# Editing a nanobody against an acyl carrier protein

The target was the acyl carrier protein of *Thermoflexibacter ruber*.

Target sequence: MEQILKEFQKVLTQNFFVKPDAVGYTKSFYEDLKLSESEFVAMIAHTENAFHIQIADNEIPKIRRVRDIVKYINQSQMQ

Starting nanobody, numbered sequentially rather than by an antibody scheme: QVQLVESGGGSVQAGGSLRLSCAASGQTSSLAVIGWFRQAPGKEREGVAALYLDDGSTYYADSVKGRFTVSLDNAKNTVYLQMNSLKPEDTALYYCAAKPKYVPRTRRDASNFYWGQGTQVTVSA

Predicted complex (target, then binder):
């Protein structure tokens, strides 16, 4: 979990210049991290590439906060 | 509303140095972060360095840490990227980019960044 969060923070900072210390589990992508809709879509794609996972289309609307995507990554990697 | 103009690109041998400049004009007081992306042929654009305007903190990609330094000249509204110990893998089109403090309510912006036109850096072996 902590390692996944650190790697995910790199995705946000490297691609969108989100401040590294602003990335916390409870932060929302739109309200707290200030991503636009197009940046959110790009974030999903970068995450899929960085973690070698695929996020199903019906799961994407459920991803609103950092903890949501970290949970998905963790579940996908426990197989 | 914000214009960014890069300069300072060019060709240099490995081990050399270059300094890129990004002159910002317009509503620059509305910016939260300004920095540099680069894109090498056949690769995705990546963030290289950023300066956060609220507290002066910086970000550097692991591949450039210790070799590149971002700085700001407030009097000129100009951000610099000092690039030392250059390697052939640093060859890329370098873009200045800046993000505003807040995003319009529409949430349909194609990007939150203002972009410059880019300046080419070529490092030969």
């Amino acid at each position: 979990m902590e390692q996944i969060l650190k790697e995910f923070q790199k995705v946000l900072t490297q691609n969108f210049f989100v401040k590294p210390d602003a990335v916390g589990y409870t932060k929302s992508f739109y309200e707290d991290l200030k991503l636009s809709e197009s940046e959110f879509v790009a974030m999903i794609a970068h995450t899929e590439n960085a973690f070698h996972i695929q996020i199903a289309d019906n799961e994407i609307p459920k991803i609103r906060r950092v903890r949501d995507i970290v949970k998905y990554i963790n579940q996908s990697q426990m197989q | 509303q914000v214009q960014l103009v890069e300069s300072g690109g060019g060709s240099v041998q490995a081990g050399g140095s270059l300094r890129l400049s990004c002159a910002a004009s317009g509503q620059t007081s509305s910016l939260a972060v300004i920095g540099w992306f680069r894109q090498a042929p056949g690769k995705e654009r990546e963030g290289v360095a950023a300066l956060y305007l609220d507290d002066g903190s910086t970000y550097y990609a692991d591949s450039v840490k210790g070799r590149f330094t971002v700085s700001l000249d407030n009097a000129k509204n100009t951000v610099y990227l000092q690039m030392n110990s250059l390697k052939p893998e640093d060859t890329a089109l370098y873009y200045c980019a800046a993000k505003p403090k807040y995003v319009p309510r529409t949430r349909r912006d194609a990007s939150n960044f203002y972009w410059g036109q880019g300046t080419q850096v070529t490092v030969s072996a």

All structures were modelled, so every effect on binding is a prediction, not a measurement.

## The binder's face around target F16 and F17

The first mutant combined V to M at position 33 with F to I at position 113. The predicted verdict was a large loss. In the starting binder, V33 of CDR1 lay against target F17, and F113 of CDR3 against target F16 and F17. The mutant could not be placed reliably, perhaps because two hydrophobic partners of the same ring changed shape at once. The starting design remained the parent, the best design so far and the basis for further edits.

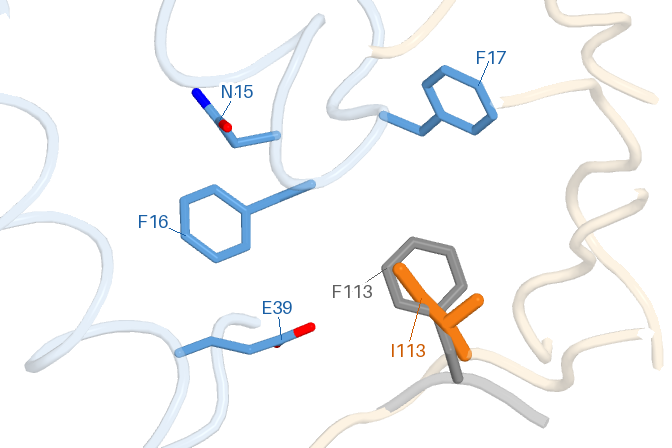
F to I at position 113, with the old side chain gray, the new one orange, and target N15, F16, F17 and E39 blue. Dashes in these pictures mark polar contacts in a single prediction; the text follows the consensus of the predictions, so the two can differ.

Y to S at position 59, with N to Q at position 112, probably impaired binding in the model. Binder Y59 had covered target T13, Q14 and F17, whereas the small serine met only target P20. Binder Q112 rested on target S36 and lacked the asparagine's hydrogen bond to target E39. New hydrogen bonds to the target backbone elsewhere apparently did not compensate.

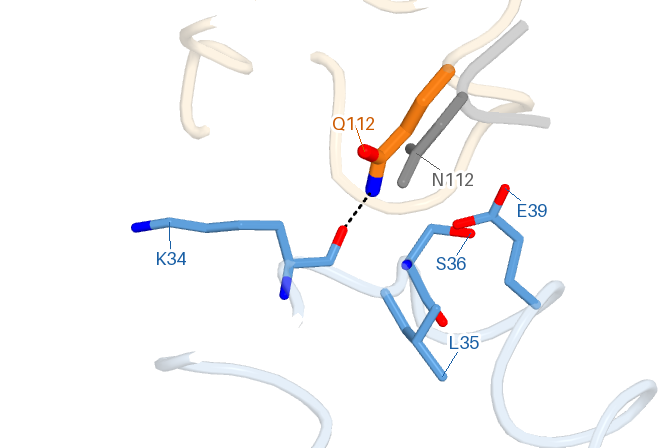
N to Q at position 112, beside target K34, L35, S36 and E39.

Binding was computed for Y to G at position 52 with S to D at position 111, a pair that hurt it badly. Binder Y52 had hydrogen-bonded to the backbone of target F17 and leaned on target F17, K19 and P20. Glycine kept none of this, and the binder settled differently. Position 111 made no lasting contact before or after, so the missing tyrosine was the likelier cause.

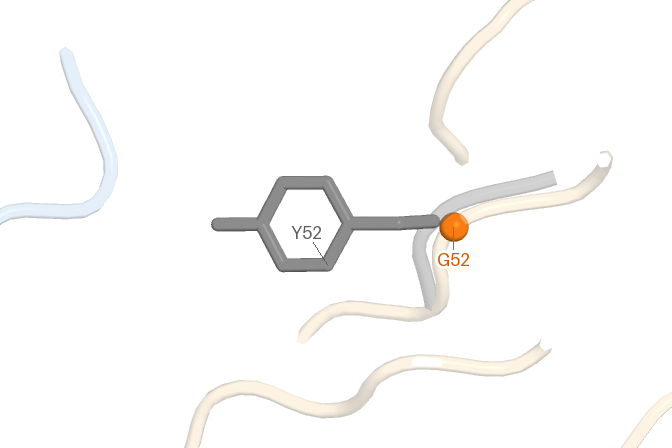
Y to G at position 52, with the parent laid onto the new pose and no target residue near enough to draw.

Once V to P at position 103 and F to M at position 113 were introduced, the predicted interaction strengthened. Binder V103 had only grazed target K34, while proline sat against it. Binder M113 kept target F16, although it and binder Y59 both stopped packing against target F17. Proline may have steadied the loop, and flexible methionine can adapt to an aromatic face, but their contributions were not separated. This mutant became the parent.

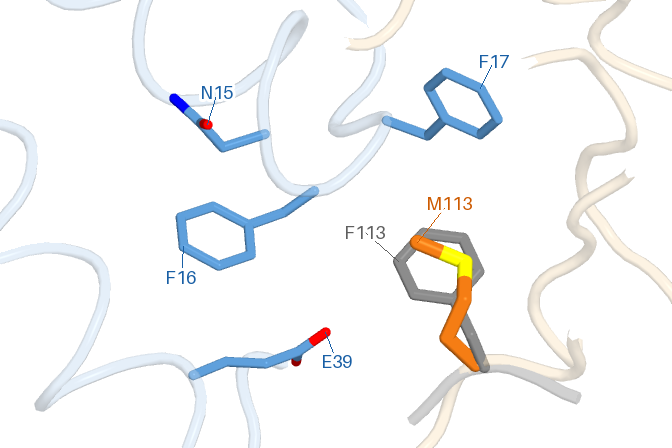
F to M at position 113, beside target N15, F16, F17 and E39.

## CDR2 and its neighbours at target F17

If A to R at position 50 and S to D at position 57 were introduced, binding was expected to weaken sharply. Binder A50 had set its methyl group against target F17, while binder S57 brushed target K19. No dependable pose emerged, plausibly because a long, charged arginine could not fit the alanine's space.

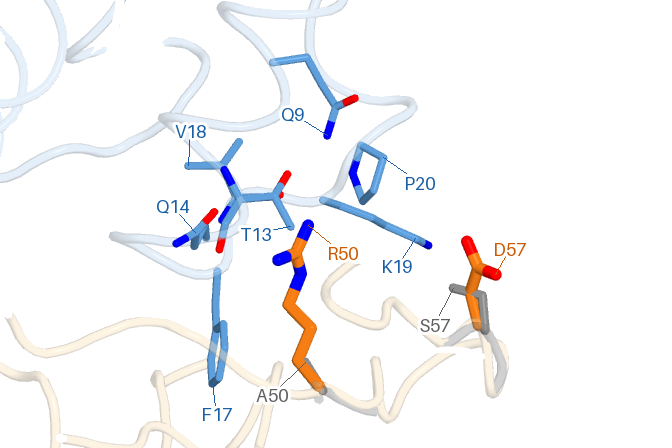
A to R at position 50 and S to D at position 57, laid onto the parent's pose near target T13, F17 and K19.

Next came A to Q at position 50 with S to K at position 57. The computed verdict was a large loss. Again the complex was too uncertain to interpret. Glutamine, though neutral, would bring polar bulk to target F17, and lysine would put a positive charge near target K19.

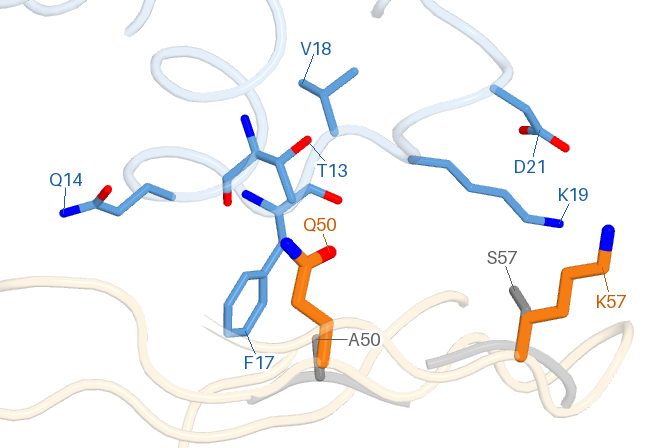
A to Q at position 50 and S to K at position 57, laid onto the parent's pose near target F17, K19 and D21.

A to G at position 50, with S to D at position 57, was predicted to impair binding severely. Without the methyl group, binder G50 hardly reached target F17, and binder Y52 lost its packing against target F17, V18 and P20. Binder D57 ended up near the like charge of target D21. Both looser packing and repulsion may have contributed.

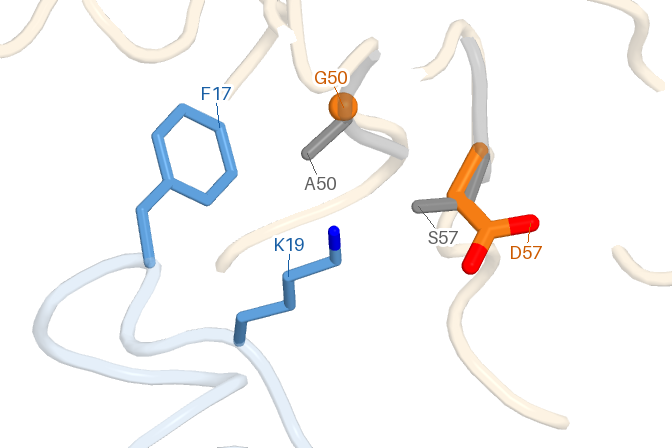
S to D at position 57 and A to G at position 50, beside target F17 and K19.

Binding was modelled for Y to P at position 59 with P to Q at position 103, which hurt it greatly. The parent's Y59 had rested on target T13 and its P103 on target K34, but the mutant had no trustworthy pose. Proline lacks a backbone NH and may have disturbed the strand at 59, while its removal at 103 may have loosened CDR3.

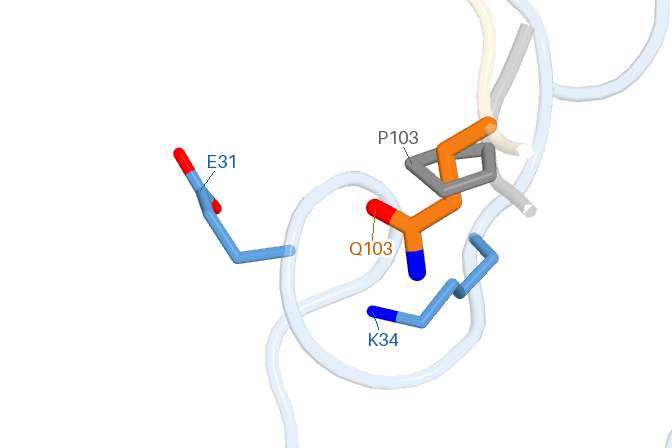
P to Q at position 103, laid onto the parent's pose near target E31 and K34.

Once V to S at position 33 and A to P at position 110 were made, the computed interaction weakened greatly. Binder S33 only skimmed target F17, where valine had packed. Binder P110, replacing a loosely touching alanine, gained a backbone hydrogen bond to target S38, as did binder S111. However, binder E46 let go of target Q14, and binder M113 shifted from target F16 to F17. The added bonds seemingly could not offset the losses.

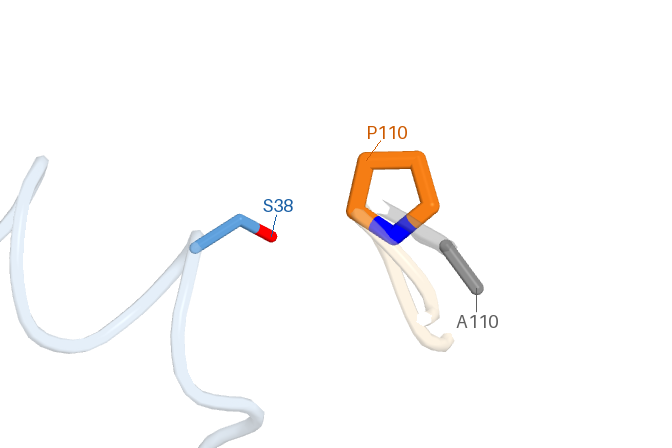
A to P at position 110, beside target S38.

If the binder carried A to V at position 50 and P to W at position 103, binding was expected to fall steeply. The parent's contacts with target F17 and K34 gave way to an unresolved arrangement. Even valine may have been too bulky at 50, although the large tryptophan could equally have been responsible.

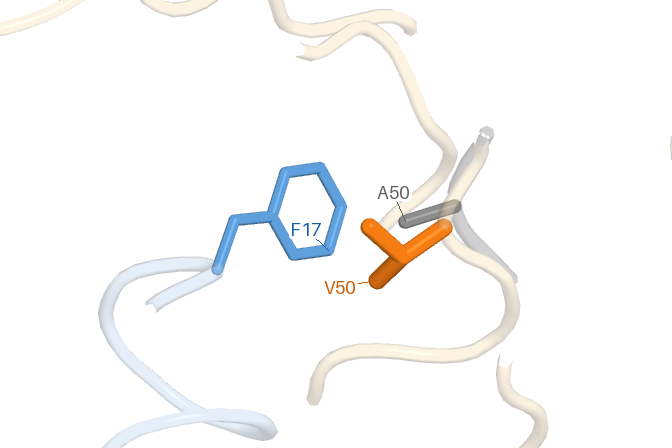
A to V at position 50, laid onto the parent's pose beside target F17.

## CDR3, from target F17 to the K34–E39 stretch

A to I at position 97 was paired with K to N at position 99. The predicted verdict was a loss. Binder I97 pressed on target F17, which alanine had scarcely reached. Binder K99 had made a salt bridge to target E39 and a hydrogen bond to the backbone of target F16. The shorter, neutral asparagine offered only a hydrogen bond to E39, and the pose changed, suggesting that reach and charge mattered here.

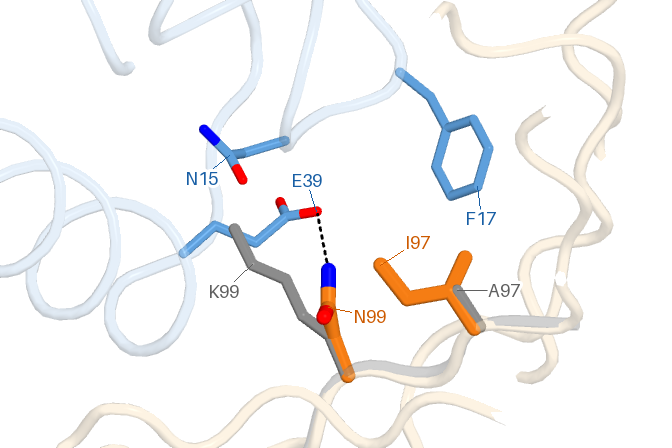
K to N at position 99 and A to I at position 97, with the parent laid onto the new pose near target N15, F17 and E39.

K to R at position 99, with Y to D at position 102, probably improved binding in the model. Arginine, whose guanidinium group donates hydrogen bonds in several directions, kept the lysine's contacts and added the backbone of target K34. Binder D102 formed a salt bridge with that same K34, where tyrosine had found no stable partner. Binder S111 and N112 gained hydrogen bonds to target E39, though binder E46 lost target Q14. Both edits passed into the new parent.

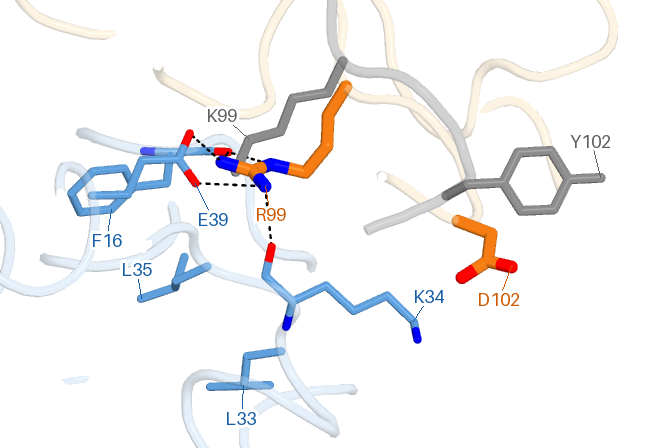
K to R at position 99 and Y to D at position 102, beside target F16, K34 and E39.

Binding was computed for A to R at position 50 with R to L at position 107, which hurt it severely. No credible complex was found. Binder R107 had made no regular contact, so crowding where binder A50 met target F17 was the simpler explanation, in line with the earlier arginine mutant.

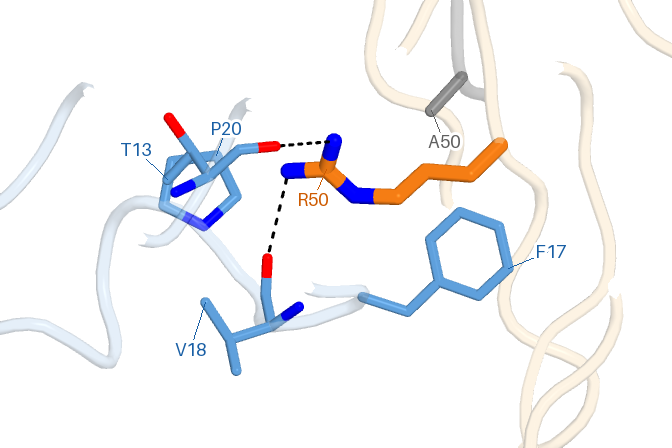
A to R at position 50, beside target T13, F17, V18 and P20.

Once R to K at position 99 and P to N at position 103 were introduced, the modelled interaction weakened. Lysine held target F16 and E39 but gave up the backbone of target K34, while binder N103 still lay against K34. Binder A110 and S111 also lost hydrogen bonds to target S36 and E39, respectively. The parent's arginine and proline may therefore have helped organize the wider loop.

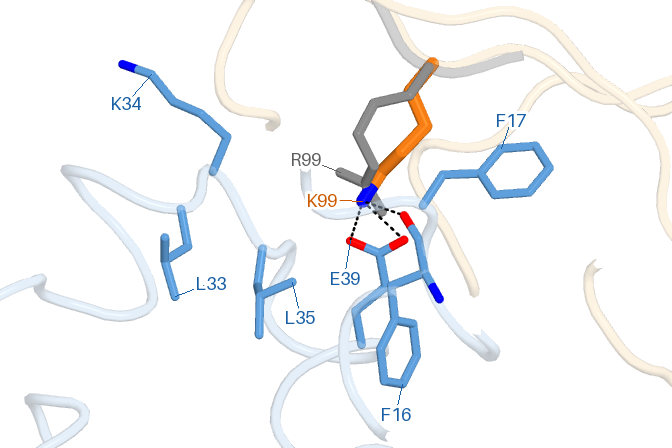
R to K at position 99, beside target F16, K34 and E39.

If R to I at position 107 and M to L at position 113 were made, binding was expected to weaken. By now the parent's M113 nestled against both target F16 and F17, whereas leucine touched them only lightly. Binder I107 gained just a glancing contact with target E37, and binder N112 stopped packing against target S36. Branched leucine perhaps followed the rings less well than methionine.

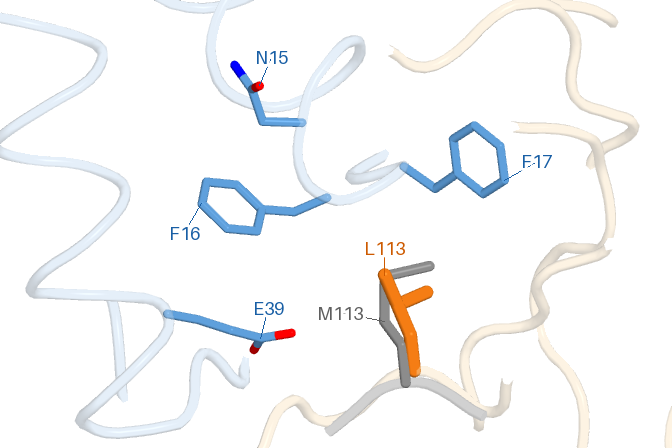
M to L at position 113, beside target N15, F16, F17 and E39.

Another mutant joined A to T at position 110 with S to G at position 111. The computed verdict was a gain. Binder T110 lost the alanine's backbone hydrogen bonds to target S36 and S38. Binder G111 traded the serine's contacts with target E39 for a backbone hydrogen bond to target S38. These contacts did not explain the gain, though glycine may have allowed a less strained turn. The mutant became the parent.

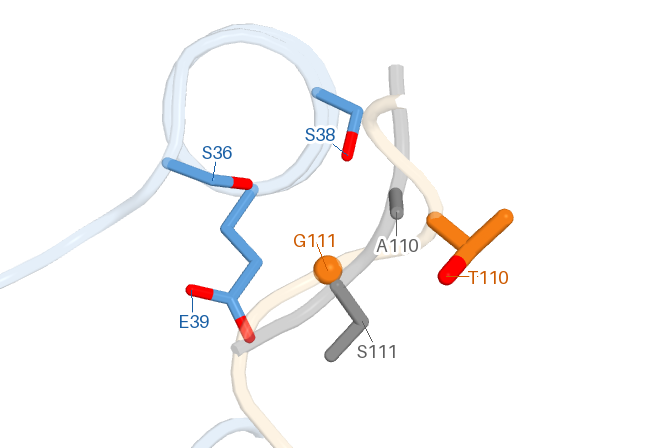
S to G at position 111 and A to T at position 110, beside target S36, S38 and E39.

## Around target F17 and the flanking lysines

G to R at position 35, with D to Q at position 102, was predicted to impair binding heavily. Binder G35 had been just within reach of target F17, and binder D102 had paired with target K34. The mutant's placement was uncertain, but arginine may have crowded the ring, and neutral glutamine could not keep a salt bridge.

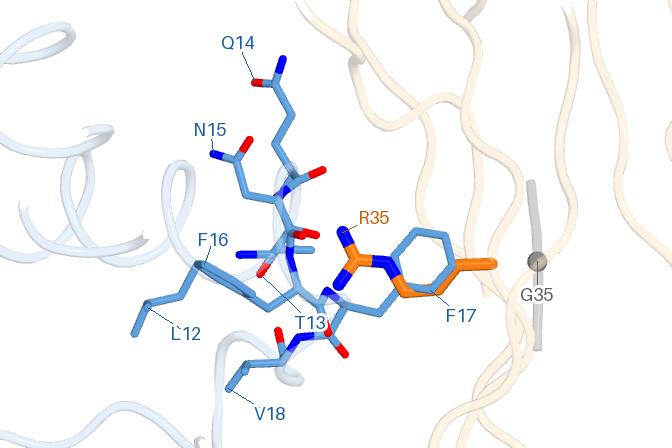
G to R at position 35, laid onto the parent's pose near target N15, F16 and F17.

Binding was modelled for D to Y at position 55 with M to S at position 113, which hurt it. Binder D55 had formed a salt bridge with target K19, and binder M113 had covered target F16 and F17. Neither replacement held a consistent contact, and the binder shifted. Charge pairing and hydrophobic packing vanished together, so either could have mattered.

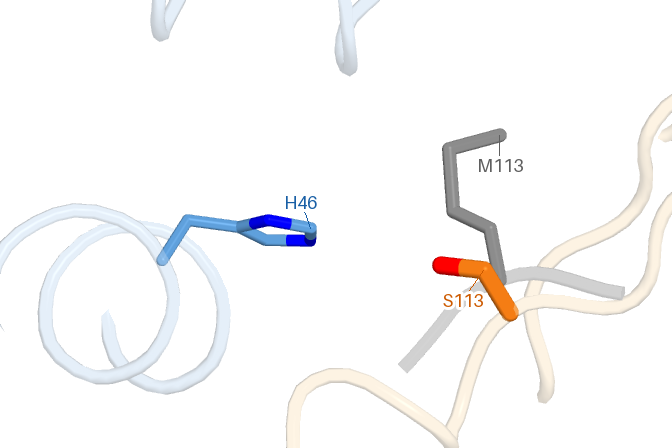
M to S at position 113, with the parent laid onto the new pose near target H46.

Once A to Y at position 97 and K to A at position 101 were introduced, the predicted interaction weakened sharply. Binder Y97 gained packing against target F17 and a hydrogen bond to target E39, while position 101 stayed marginally in touch with target K34. Yet binder R99 and N112 lost their hydrogen bonds to the K34 backbone, and N112 its bond to E39. The tyrosine may have made its contacts at its neighbours' expense, and the parent was kept.

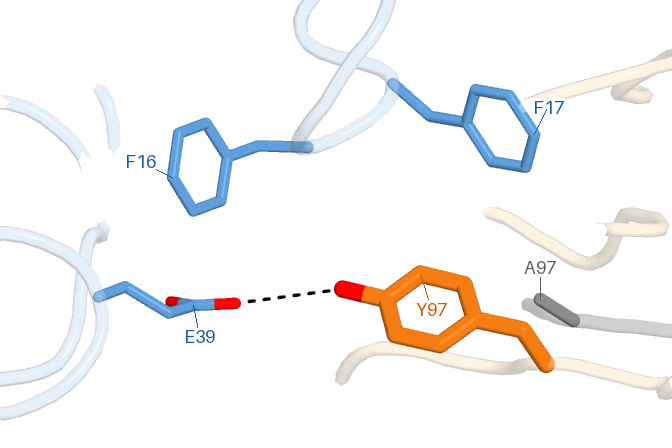
A to Y at position 97, beside target F16, F17 and E39.

## The whole interface

The best design carried R99, D102, P103, T110, G111 and M113, all in CDR3. It was predicted to bind far better than the starting nanobody, with a confidently modelled interface.

Final sequence: QVQLVESGGGSVQAGGSLRLSCAASGQTSSLAVIGWFRQAPGKEREGVAALYLDDGSTYYADSVKGRFTVSLDNAKNTVYLQMNSLKPEDTALYYCAARPKDPPRTRRDTGNMYWGQGTQVTVSA

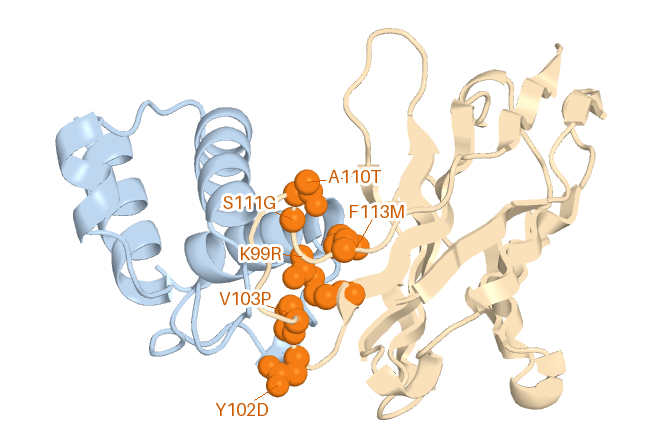
The final complex, with the target pale blue, the binder pale orange and the side chains that differ from the start as orange spheres.

The predictions favored a close hydrophobic fit around target F17, supplied by binder V33, F37, A50, Y52 and a flexible M113 that also met target F16. Binder Y59 and the G47 backbone held target Q14. Around this core they favored complementary charges: binder D54 and D55 for target K19, D102 beside P103 for target K34, and R99 for target E39 and the nearby backbone. Binder D109, G111 and N112 provided hydrogen bonds along target K34 to E39.

Because edits came in pairs, lessons about single positions remained inferences. The predictions disfavored every replacement tried for binder A50, added bulk at 35 or 97, loss of the tyrosines at 52 and 59, branched or small polar residues at 113, and removal of the paired charges.